# Fitting a minibinder to a YhcH/YjgK/YiaL family protein

How can a binder cover nonpolar surface while also accommodating the charges beside it? That was the problem posed by this site on a YhcH/YjgK/YiaL family protein. A helix displayed alanine, valine and tyrosine side chains, with acidic residues on the same helix and on a neighboring loop and strand. Nonpolar groups generally favor being shielded from water, whereas carboxylates are costly to bury without a polar partner.

Target sequence: MICDALEHLNRYRGLHRNLDTAIDYLTAYHVAHDLSDLPLGRTEVDGGNVFINVMEADLSPDSTRLEYHKKYADLQIDLTGGEGWGYTTLPGEEAGEFTGDIGFRTSPDAVSGTLGEGRFVLFFPGELHKPGVARPGCAHVRKAVIKIRMED

Starting minibinder, 92 residues long: GEITYYVFLFDEKGKPLNYFRIEAPRDASAEELERIIRERLEEASREGKVDMSLYSVEEVREAVRDLENEPEGVASSLPDNVRVVRVKAREN

Co-folded model of the target and the binder:
Amino acid sequence: MICDALEHLNRYRGLHRNLDTAIDYLTAYHVAHDLSDLPLGRTEVDGGNVFINVMEADLSPDSTRLEYHKKYADLQIDLTGGEGWGYTTLPGEEAGEFTGDIGFRTSPDAVSGTLGEGRFVLFFPGELHKPGVARPGCAHVRKAVIKIRMED
Amino acid sequence: GEITYYVFLFDEKGKPLNYFRIEAPRDASAEELERIIRERLEEASREGKVDMSLYSVEEVREAVRDLENEPEGVASSLPDNVRVVRVKAREN
């Protein structure tokens, strides 16, 4: 898991070619216009290797439920608002079937942080995380989730 | 080597409409870059992804000229092999 300022994205080039593509696209986009102008819906940066989903989402109360992916990393940015997120290195307990590159586990122990204010968070394949957590004063966001294929 | 160009297309109100990515040799002339961009715009138009009534030869030429005049701070935020081209819609 990496959480940093958007202006520091270039620090993380060299880890994976598809992450480089995502970083370069976001940096180029931000040069050309505000990231808040990212269009709703799906934008294919490099087909199924790198794409962006922009959506509006109601945030959920905090819970012990975390998700993980096997193929894709998630680079997440709040375009409006500031959601909470959680992350754990513990293995957690199985909480359902894995389908469509998403699985769930429960764990009572998570490190937490926030989005908004020009931050991003990057969750790698296999990492247990929970985005979309409501905070005092923030129950709704518009967000970008950049999907970055790292596994086959 | 090669330079990757992210070519962003804007509407008459200055809002982003679309983009495409091209590669060109690092030593490509402004005229060569203009030709490559125009060819990609024509291809995208045939695919229904671009409205060519918004973009003429002059808009592409201006976009490439503006690239040479890009503010230093903006240019330094990109990798050495990545550049941004902003193609503005023709005004009515």

All structures and binding outcomes described here came from computational prediction, not from measurement. Each design was made from, and compared with, the best design up to that point, called the parent. Substitutions always refer to the binder.

## F10N

F10, on the binder's first strand, rested against target A32 and H33. When F10N was introduced into the starting design, predicted binding was weakened. The variant could not be placed reliably on the target, perhaps because a small amide was a poor replacement for a broad nonpolar ring. F10 was kept.

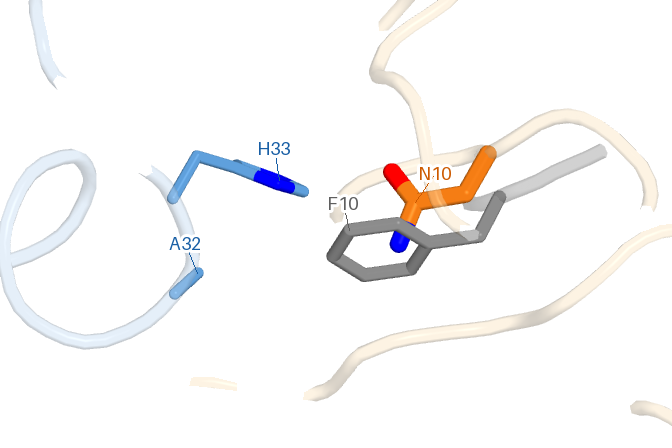
F10N near target A32 and H33, with the old side chain in gray, the new one in orange and target residues in blue. Only one of the repeated predictions is pictured each time, with dashes for its possible hydrogen bonds; only those that persist from model to model count as bonds in the text.

## F8N

On the same strand, F8 lay among Y25, A28, Y29, A32 and H33 of the target. F8N yielded a binder predicted to grip less firmly than the parent, and was dropped. Its binding geometry was uncertain. Alanines leave room between larger neighbors on a helix, and asparagine was probably too small and polar to fill that space.

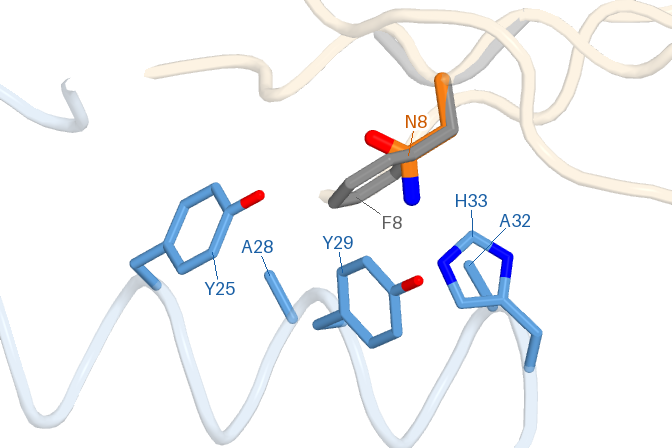
F8N laid onto the parent's pose, with target Y25, A28, Y29, A32 and H33.

## Y6V+F10H+Y19M

Y6, on the binder's first strand, touched target D24, Y25 and A28, while F10 met target A32 and H33. Y19, on the second strand, contacted target Y25 and V45 and hydrogen-bonded to the target backbone at E44 and V45. The predicted effect of Y6V+F10H+Y19M was negative, so the parent stayed. No dependable complex emerged, and the loss could not be assigned to any single substitution.

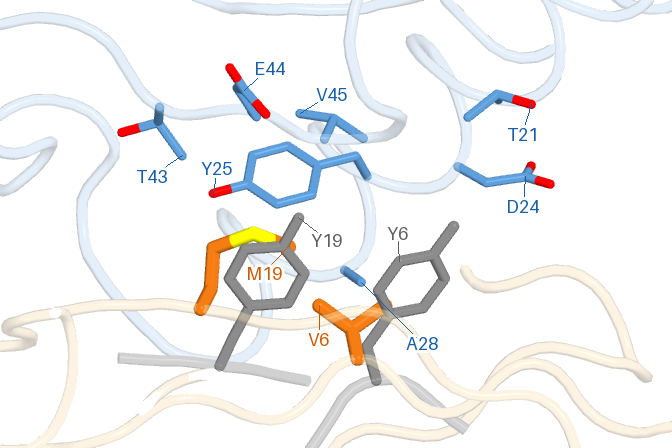
Y19M and Y6V with target T21, D24, Y25, A28, T43, E44 and V45.

## F8W+F10L+R21L

Binder F8 and F10 covered the target helix and the adjoining H33, and R21, on the binder's second strand, formed a salt bridge with target D46. When F8W+F10L+R21L was introduced, modelled binding weakened, and the design was discarded. Its placement was unresolved, leaving altered packing and the missing charge both as possible causes.

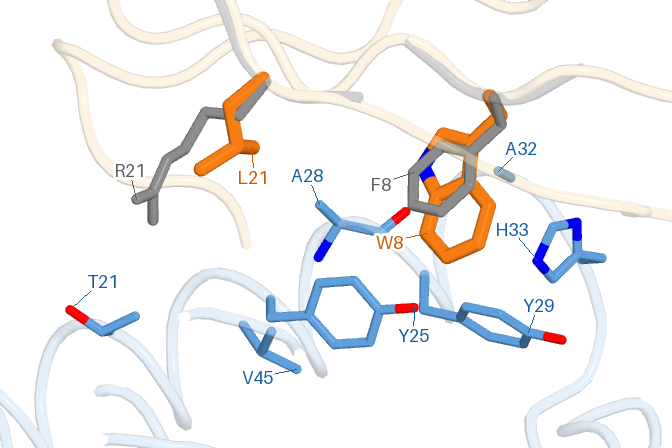
F8W and R21L superimposed on the parent's pose, with target T21, Y25, A28, Y29, A32, H33 and V45.

## L17R

L17, on the binder's second strand, had no consistent contact with the target. L17R gave a binder expected to hold the target more firmly, and it became the parent.

The arginine only grazed target P39. Meanwhile, binder Y19 lost its hydrogen bond to target E44, and binder P79 lost contact with target R13. These contacts did not explain the gain, although attraction to the nearby target D37 may have contributed.

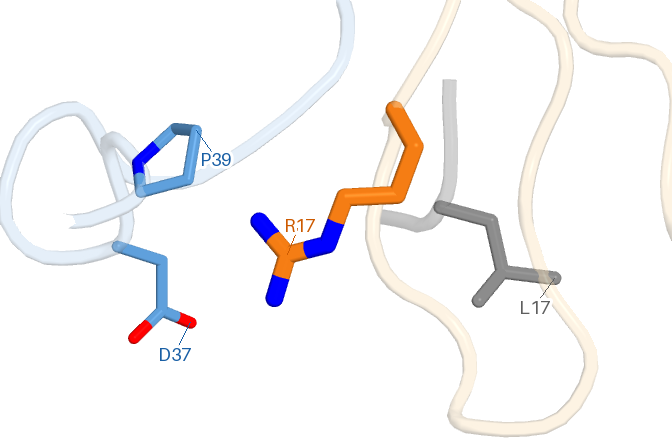
L17R beside target D37 and P39.

## Y19W+L78M+R86V

Binder Y19 still engaged target Y25 and V45. L78, in a binder loop, lay against target T27, A28 and V31, and R86, on the third strand, touched target A32 and hydrogen-bonded to the backbone of target V31. The computed effect of Y19W+L78M+R86V was strongly negative, and none of it was retained. Without a trustworthy structure, the roles of the individual substitutions stayed unclear.

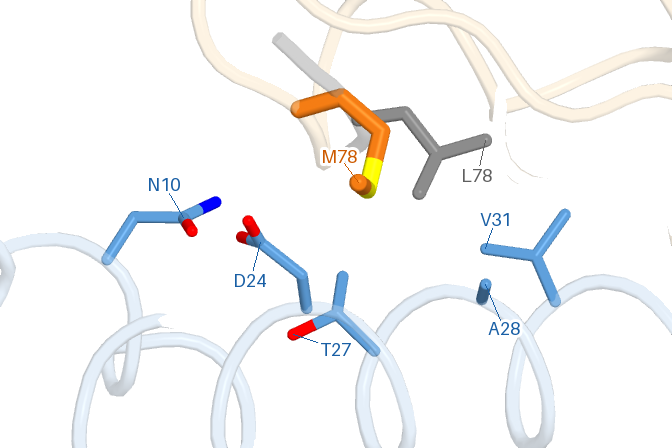
L78M with target N10, D24, T27, A28 and V31.

## L78F

L78F changed only the loop leucine that met target T27, A28 and V31. When it was introduced into the parent, predicted binding was greatly weakened. No well-defined complex was found. A larger, rigid ring may have been unable to follow the helix surface as leucine did, and L78 remained.

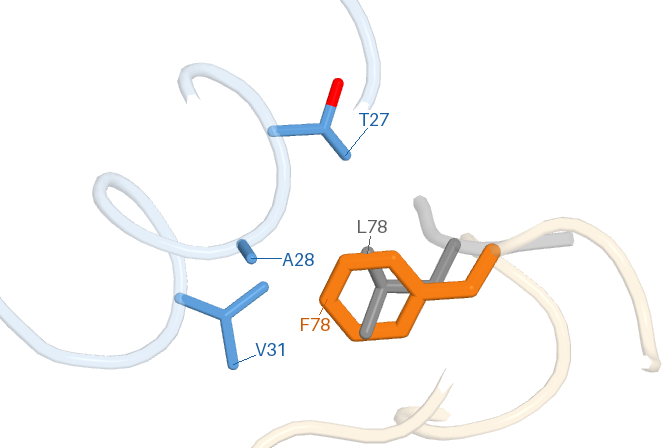
L78F facing target T27, A28 and V31.

## F10W

In this parent, binder F10 leaned on target H33. F10W yielded a binder predicted to grip far less firmly, and was rejected. The model offered no reliable position for the indole. Together with F10N, this suggested that the position needed a nonpolar group of limited size, and that aromatic character alone was insufficient.

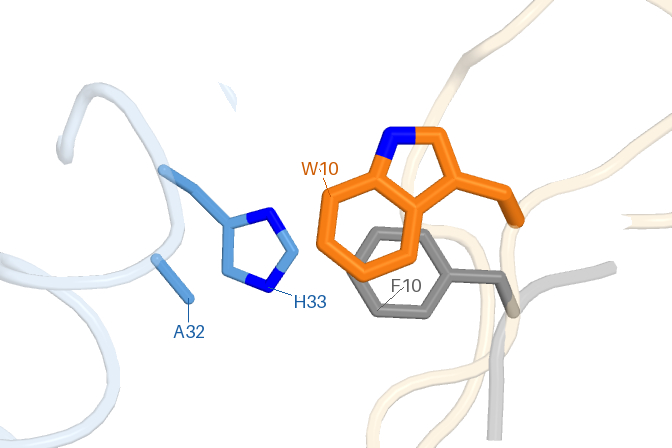
F10W near target A32 and H33.

## Y6M

Binder Y6 now contacted target D24 and A28. The effect of Y6M on modelled binding was negative, and the parent was kept.

Methionine touched target D24 and Y25 but not A28. Elsewhere, gains that included a salt bridge from R21 to target D46 came with losses: F8 left target A32, L78 left target V31, and Y19 lost its hydrogen bond to target V45. A flexible chain probably seated the first strand less well than a flat ring.

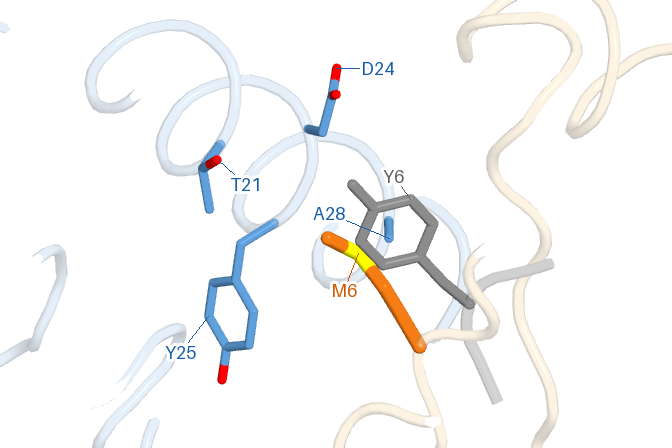
Y6M with target T21, D24, Y25 and A28.

## Y19I

Binder Y19 lay against target Y25 and V45 and hydrogen-bonded to the latter's backbone. With Y19I in the parent, predicted binding was weakened, so the substitution was dropped. Isoleucine met target Y25 and Y29 but no longer V45, and binder V84 lost target V31 and A32. The short, branched side chain apparently could not span the gap between the target's helix and strand.

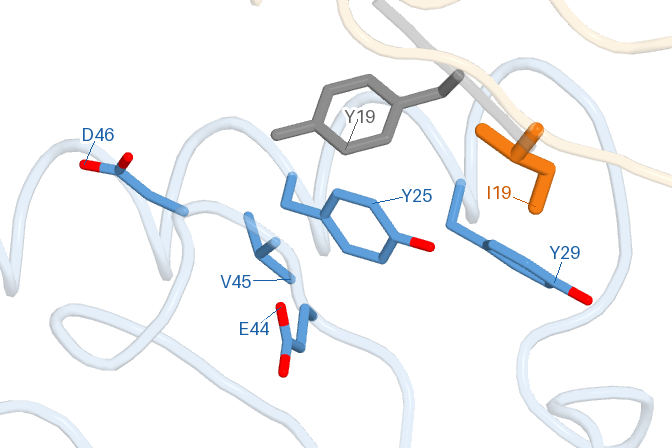
Y19I with target Y25, Y29, E44, V45 and D46.

## Y6F

Y6F removed the hydroxyl from the ring that touched target D24 and A28. The resulting binder was predicted to grip more firmly, and Y6F joined L17R in the parent.

F6 contacted target D24, Y25 and A28, while R21 paired with target D46 and P79 returned to target R13. Phenylalanine plausibly preserved the ring's fit without the cost of partly burying a hydroxyl. The salt bridge alone was an unlikely explanation, since Y6M had also gained it.

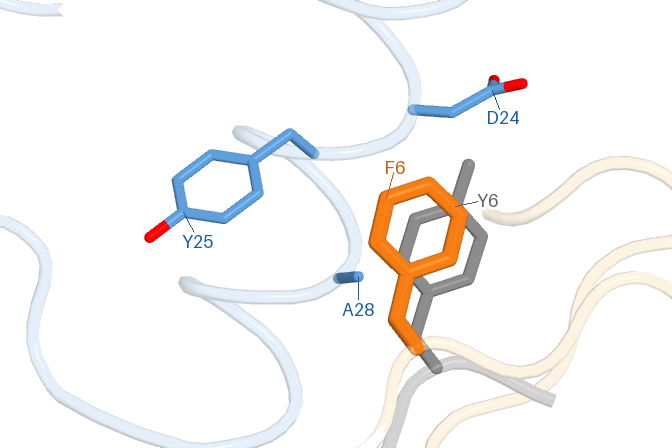
Y6F against target D24, Y25 and A28.

## R21Q

Binder R21 lay alongside target D46 and formed a salt bridge with it. The predicted effect of R21Q was strongly negative. Glutamine merely brushed target V45. Being shorter and neutral, it presumably could replace neither arginine's reach nor its attraction to the carboxylate, and R21 was retained.

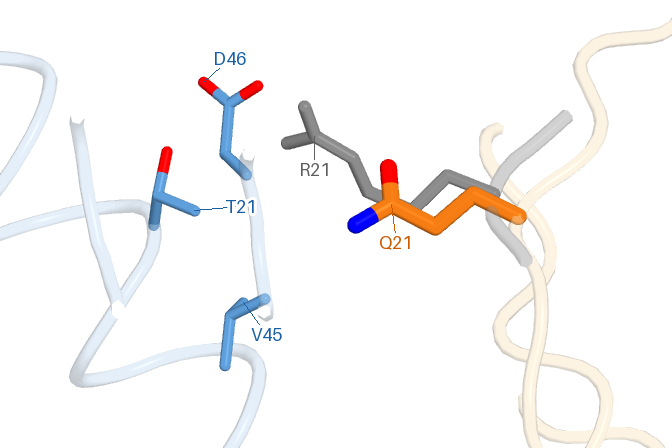
R21Q with target T21, V45 and D46.

## Y19H

Binder Y19 again linked target Y25 and V45, with a hydrogen bond to the V45 backbone. When Y19H was introduced, computed binding was essentially unchanged, and the parent stood. Histidine kept target Y25 and hydrogen-bonded to the backbone of target E44 instead. Unlike isoleucine, it still connected helix and strand, which may explain why it was tolerated.

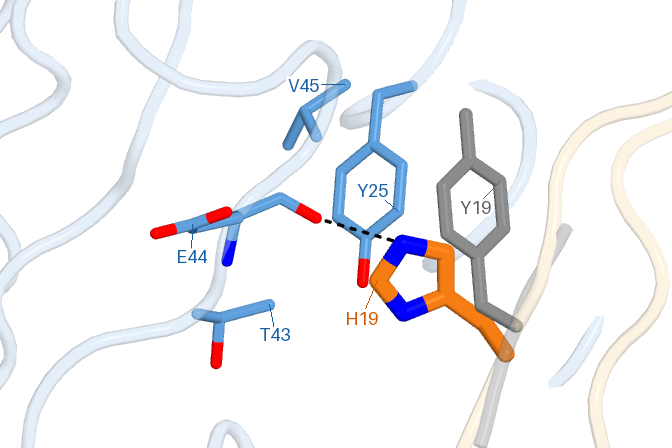
Y19H with target Y25, T43, E44 and V45.

## F20L

F20, on the binder's second strand, made no lasting target contact. F20L yielded a binder expected to grip about as firmly as the parent, and was not adopted here. Leucine also stayed clear of the target, although binder F10 lost target A32. Side chains alternate faces along a strand, so this one probably pointed away from the interface.

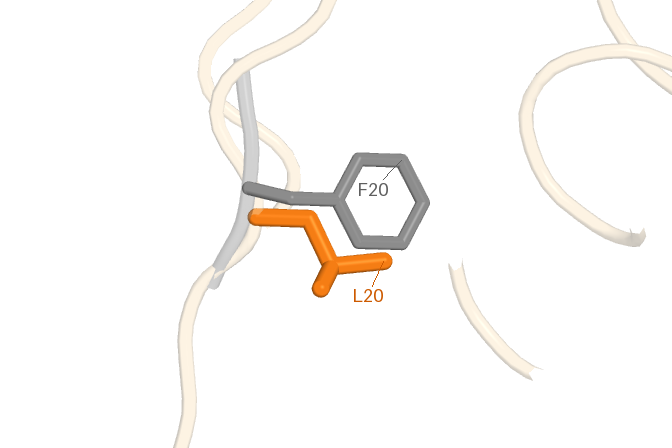
F20L, with no target residue near enough to be drawn.

## F10H

Binder F10 now rested on target A32. The effect of F10H on predicted binding was negative, and phenylalanine stayed. Histidine made only glancing contact with target H33, and binder V74 replaced L78 against target V31. As with asparagine, a smaller and more polar group seemed to cover the end of the helix poorly.

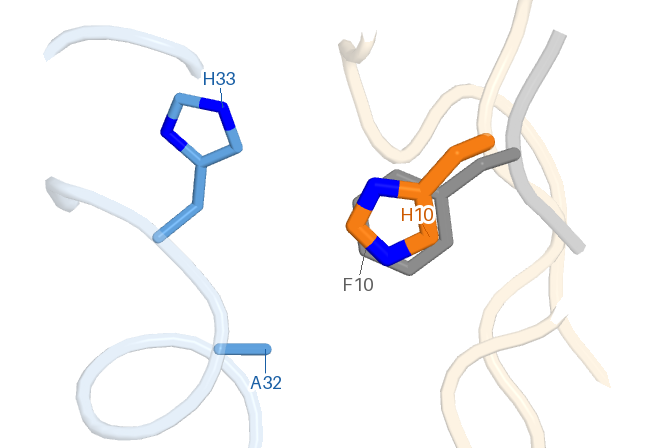
F10H near target A32 and H33.

## Y19M

Y19M, alone this time, replaced the tyrosine that touched target Y25 and V45 and bonded to the V45 backbone. When it was introduced, predicted binding improved, and it was carried forward with Y6F and L17R.

Methionine kept both packing partners without the hydrogen bond. Binder R21 now bonded to the backbone of target V45, while L78 lost target V31. A long, unbranched nonpolar chain apparently spanned the gap that isoleucine could not. The earlier loss with Y6V+F10H+Y19M therefore probably reflected the accompanying substitutions or the different parent.

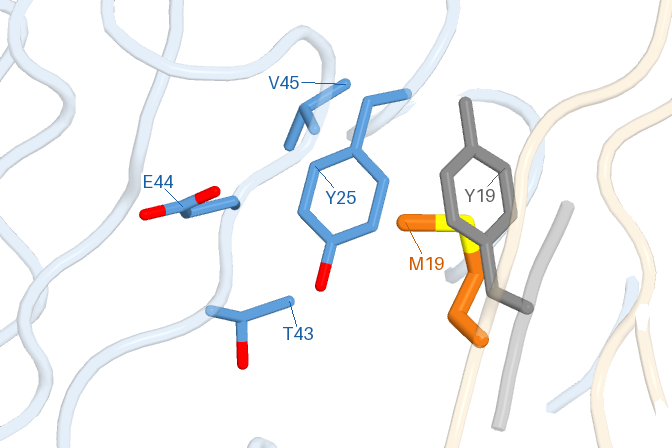
Y19M with target Y25, T43, E44 and V45.

## K15R+R21M+L78E

K15, in a binder loop, formed a salt bridge with target D37. R21 engaged target V45 and D46, and L78 covered target T27 and A28. K15R+R21M+L78E gave a binder predicted to hold far less firmly, and was set aside. No convincing arrangement emerged. Removing a positive charge and adding a negative one near an acidic surface were both plausible causes, but neither was isolated.

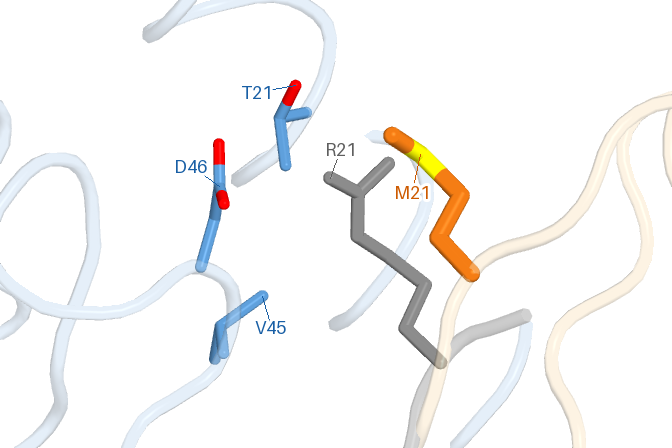
R21M with target T21, V45 and D46.

## K15R+F20L+R86K

In the parent, K15 paired with target D37, F20 had no regular target partner, and R86 hydrogen-bonded to the backbone of target V31. The predicted effect of K15R+F20L+R86K was positive, and all three substitutions were kept.

R15 only skimmed target H33 and D37, L20 stayed out of the interface, and K86 lay against target A32. Binder R17, however, gained a salt bridge and a backbone hydrogen bond with target D37 and settled against target P39. That rearrangement may have supplied the benefit, though no single substitution could be credited.

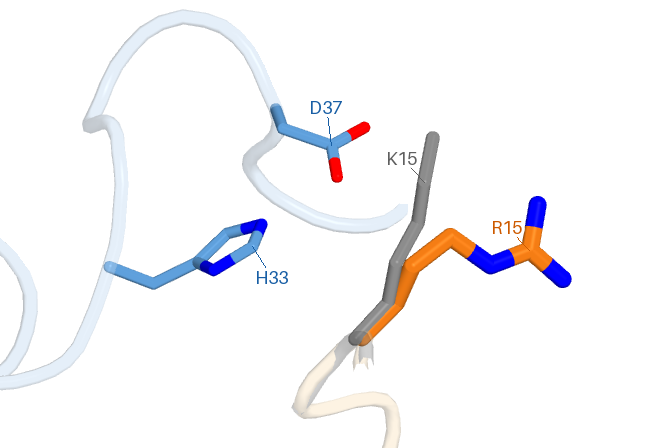
K15R beside target H33 and D37.

## The final design and what the target favored

The best design carried Y6F+K15R+L17R+Y19M+F20L+R86K. It was predicted to bind far better than the starting minibinder, and its interface was modelled with confidence.

Final sequence: GEITYFVFLFDEKGRPRNMLRIEAPRDASAEELERIIRERLEEASREGKVDMSLYSVEEVREAVRDLENEPEGVASSLPDNVRVVKVKAREN

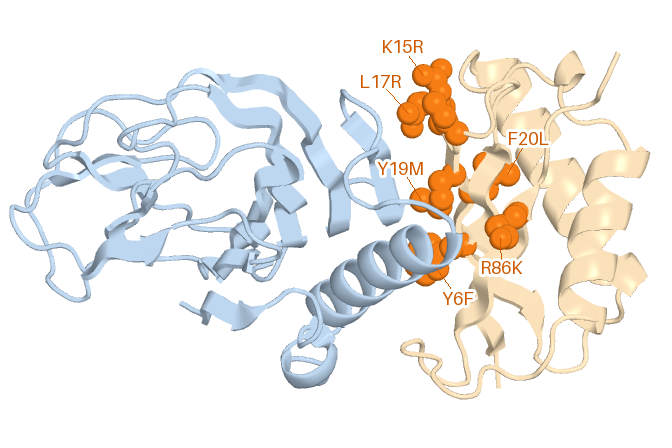
The whole final complex, with the target in pale blue, the binder in pale orange and side chains that differ from the start as orange spheres.

The predictions favored phenylalanines at binder positions 6, 8 and 10, covering the target helix from D24 to A32. Leucine suited position 78, against target T27 and A28. Binder P79, V82 and V84 extended the coverage, but were never varied. Position 19 did best with methionine reaching from target Y25 to V45, with tyrosine and histidine as workable alternatives.

Around this nonpolar center, the predictions favored positive charges facing the target's aspartates: arginine at binder position 21 for D46, and at position 17 for D37. Position 20 accepted either phenylalanine or leucine.

The models argued against small polar residues at positions 8 and 10, methionine at 6 and isoleucine at 19. Among single substitutions, the largest predicted penalties came from extra bulk at 10 or 78 and from replacing the arginine at 21 with neutral glutamine. Overall, they favored closely fitted nonpolar side chains over the helix, with long, positively charged ones at its acidic borders.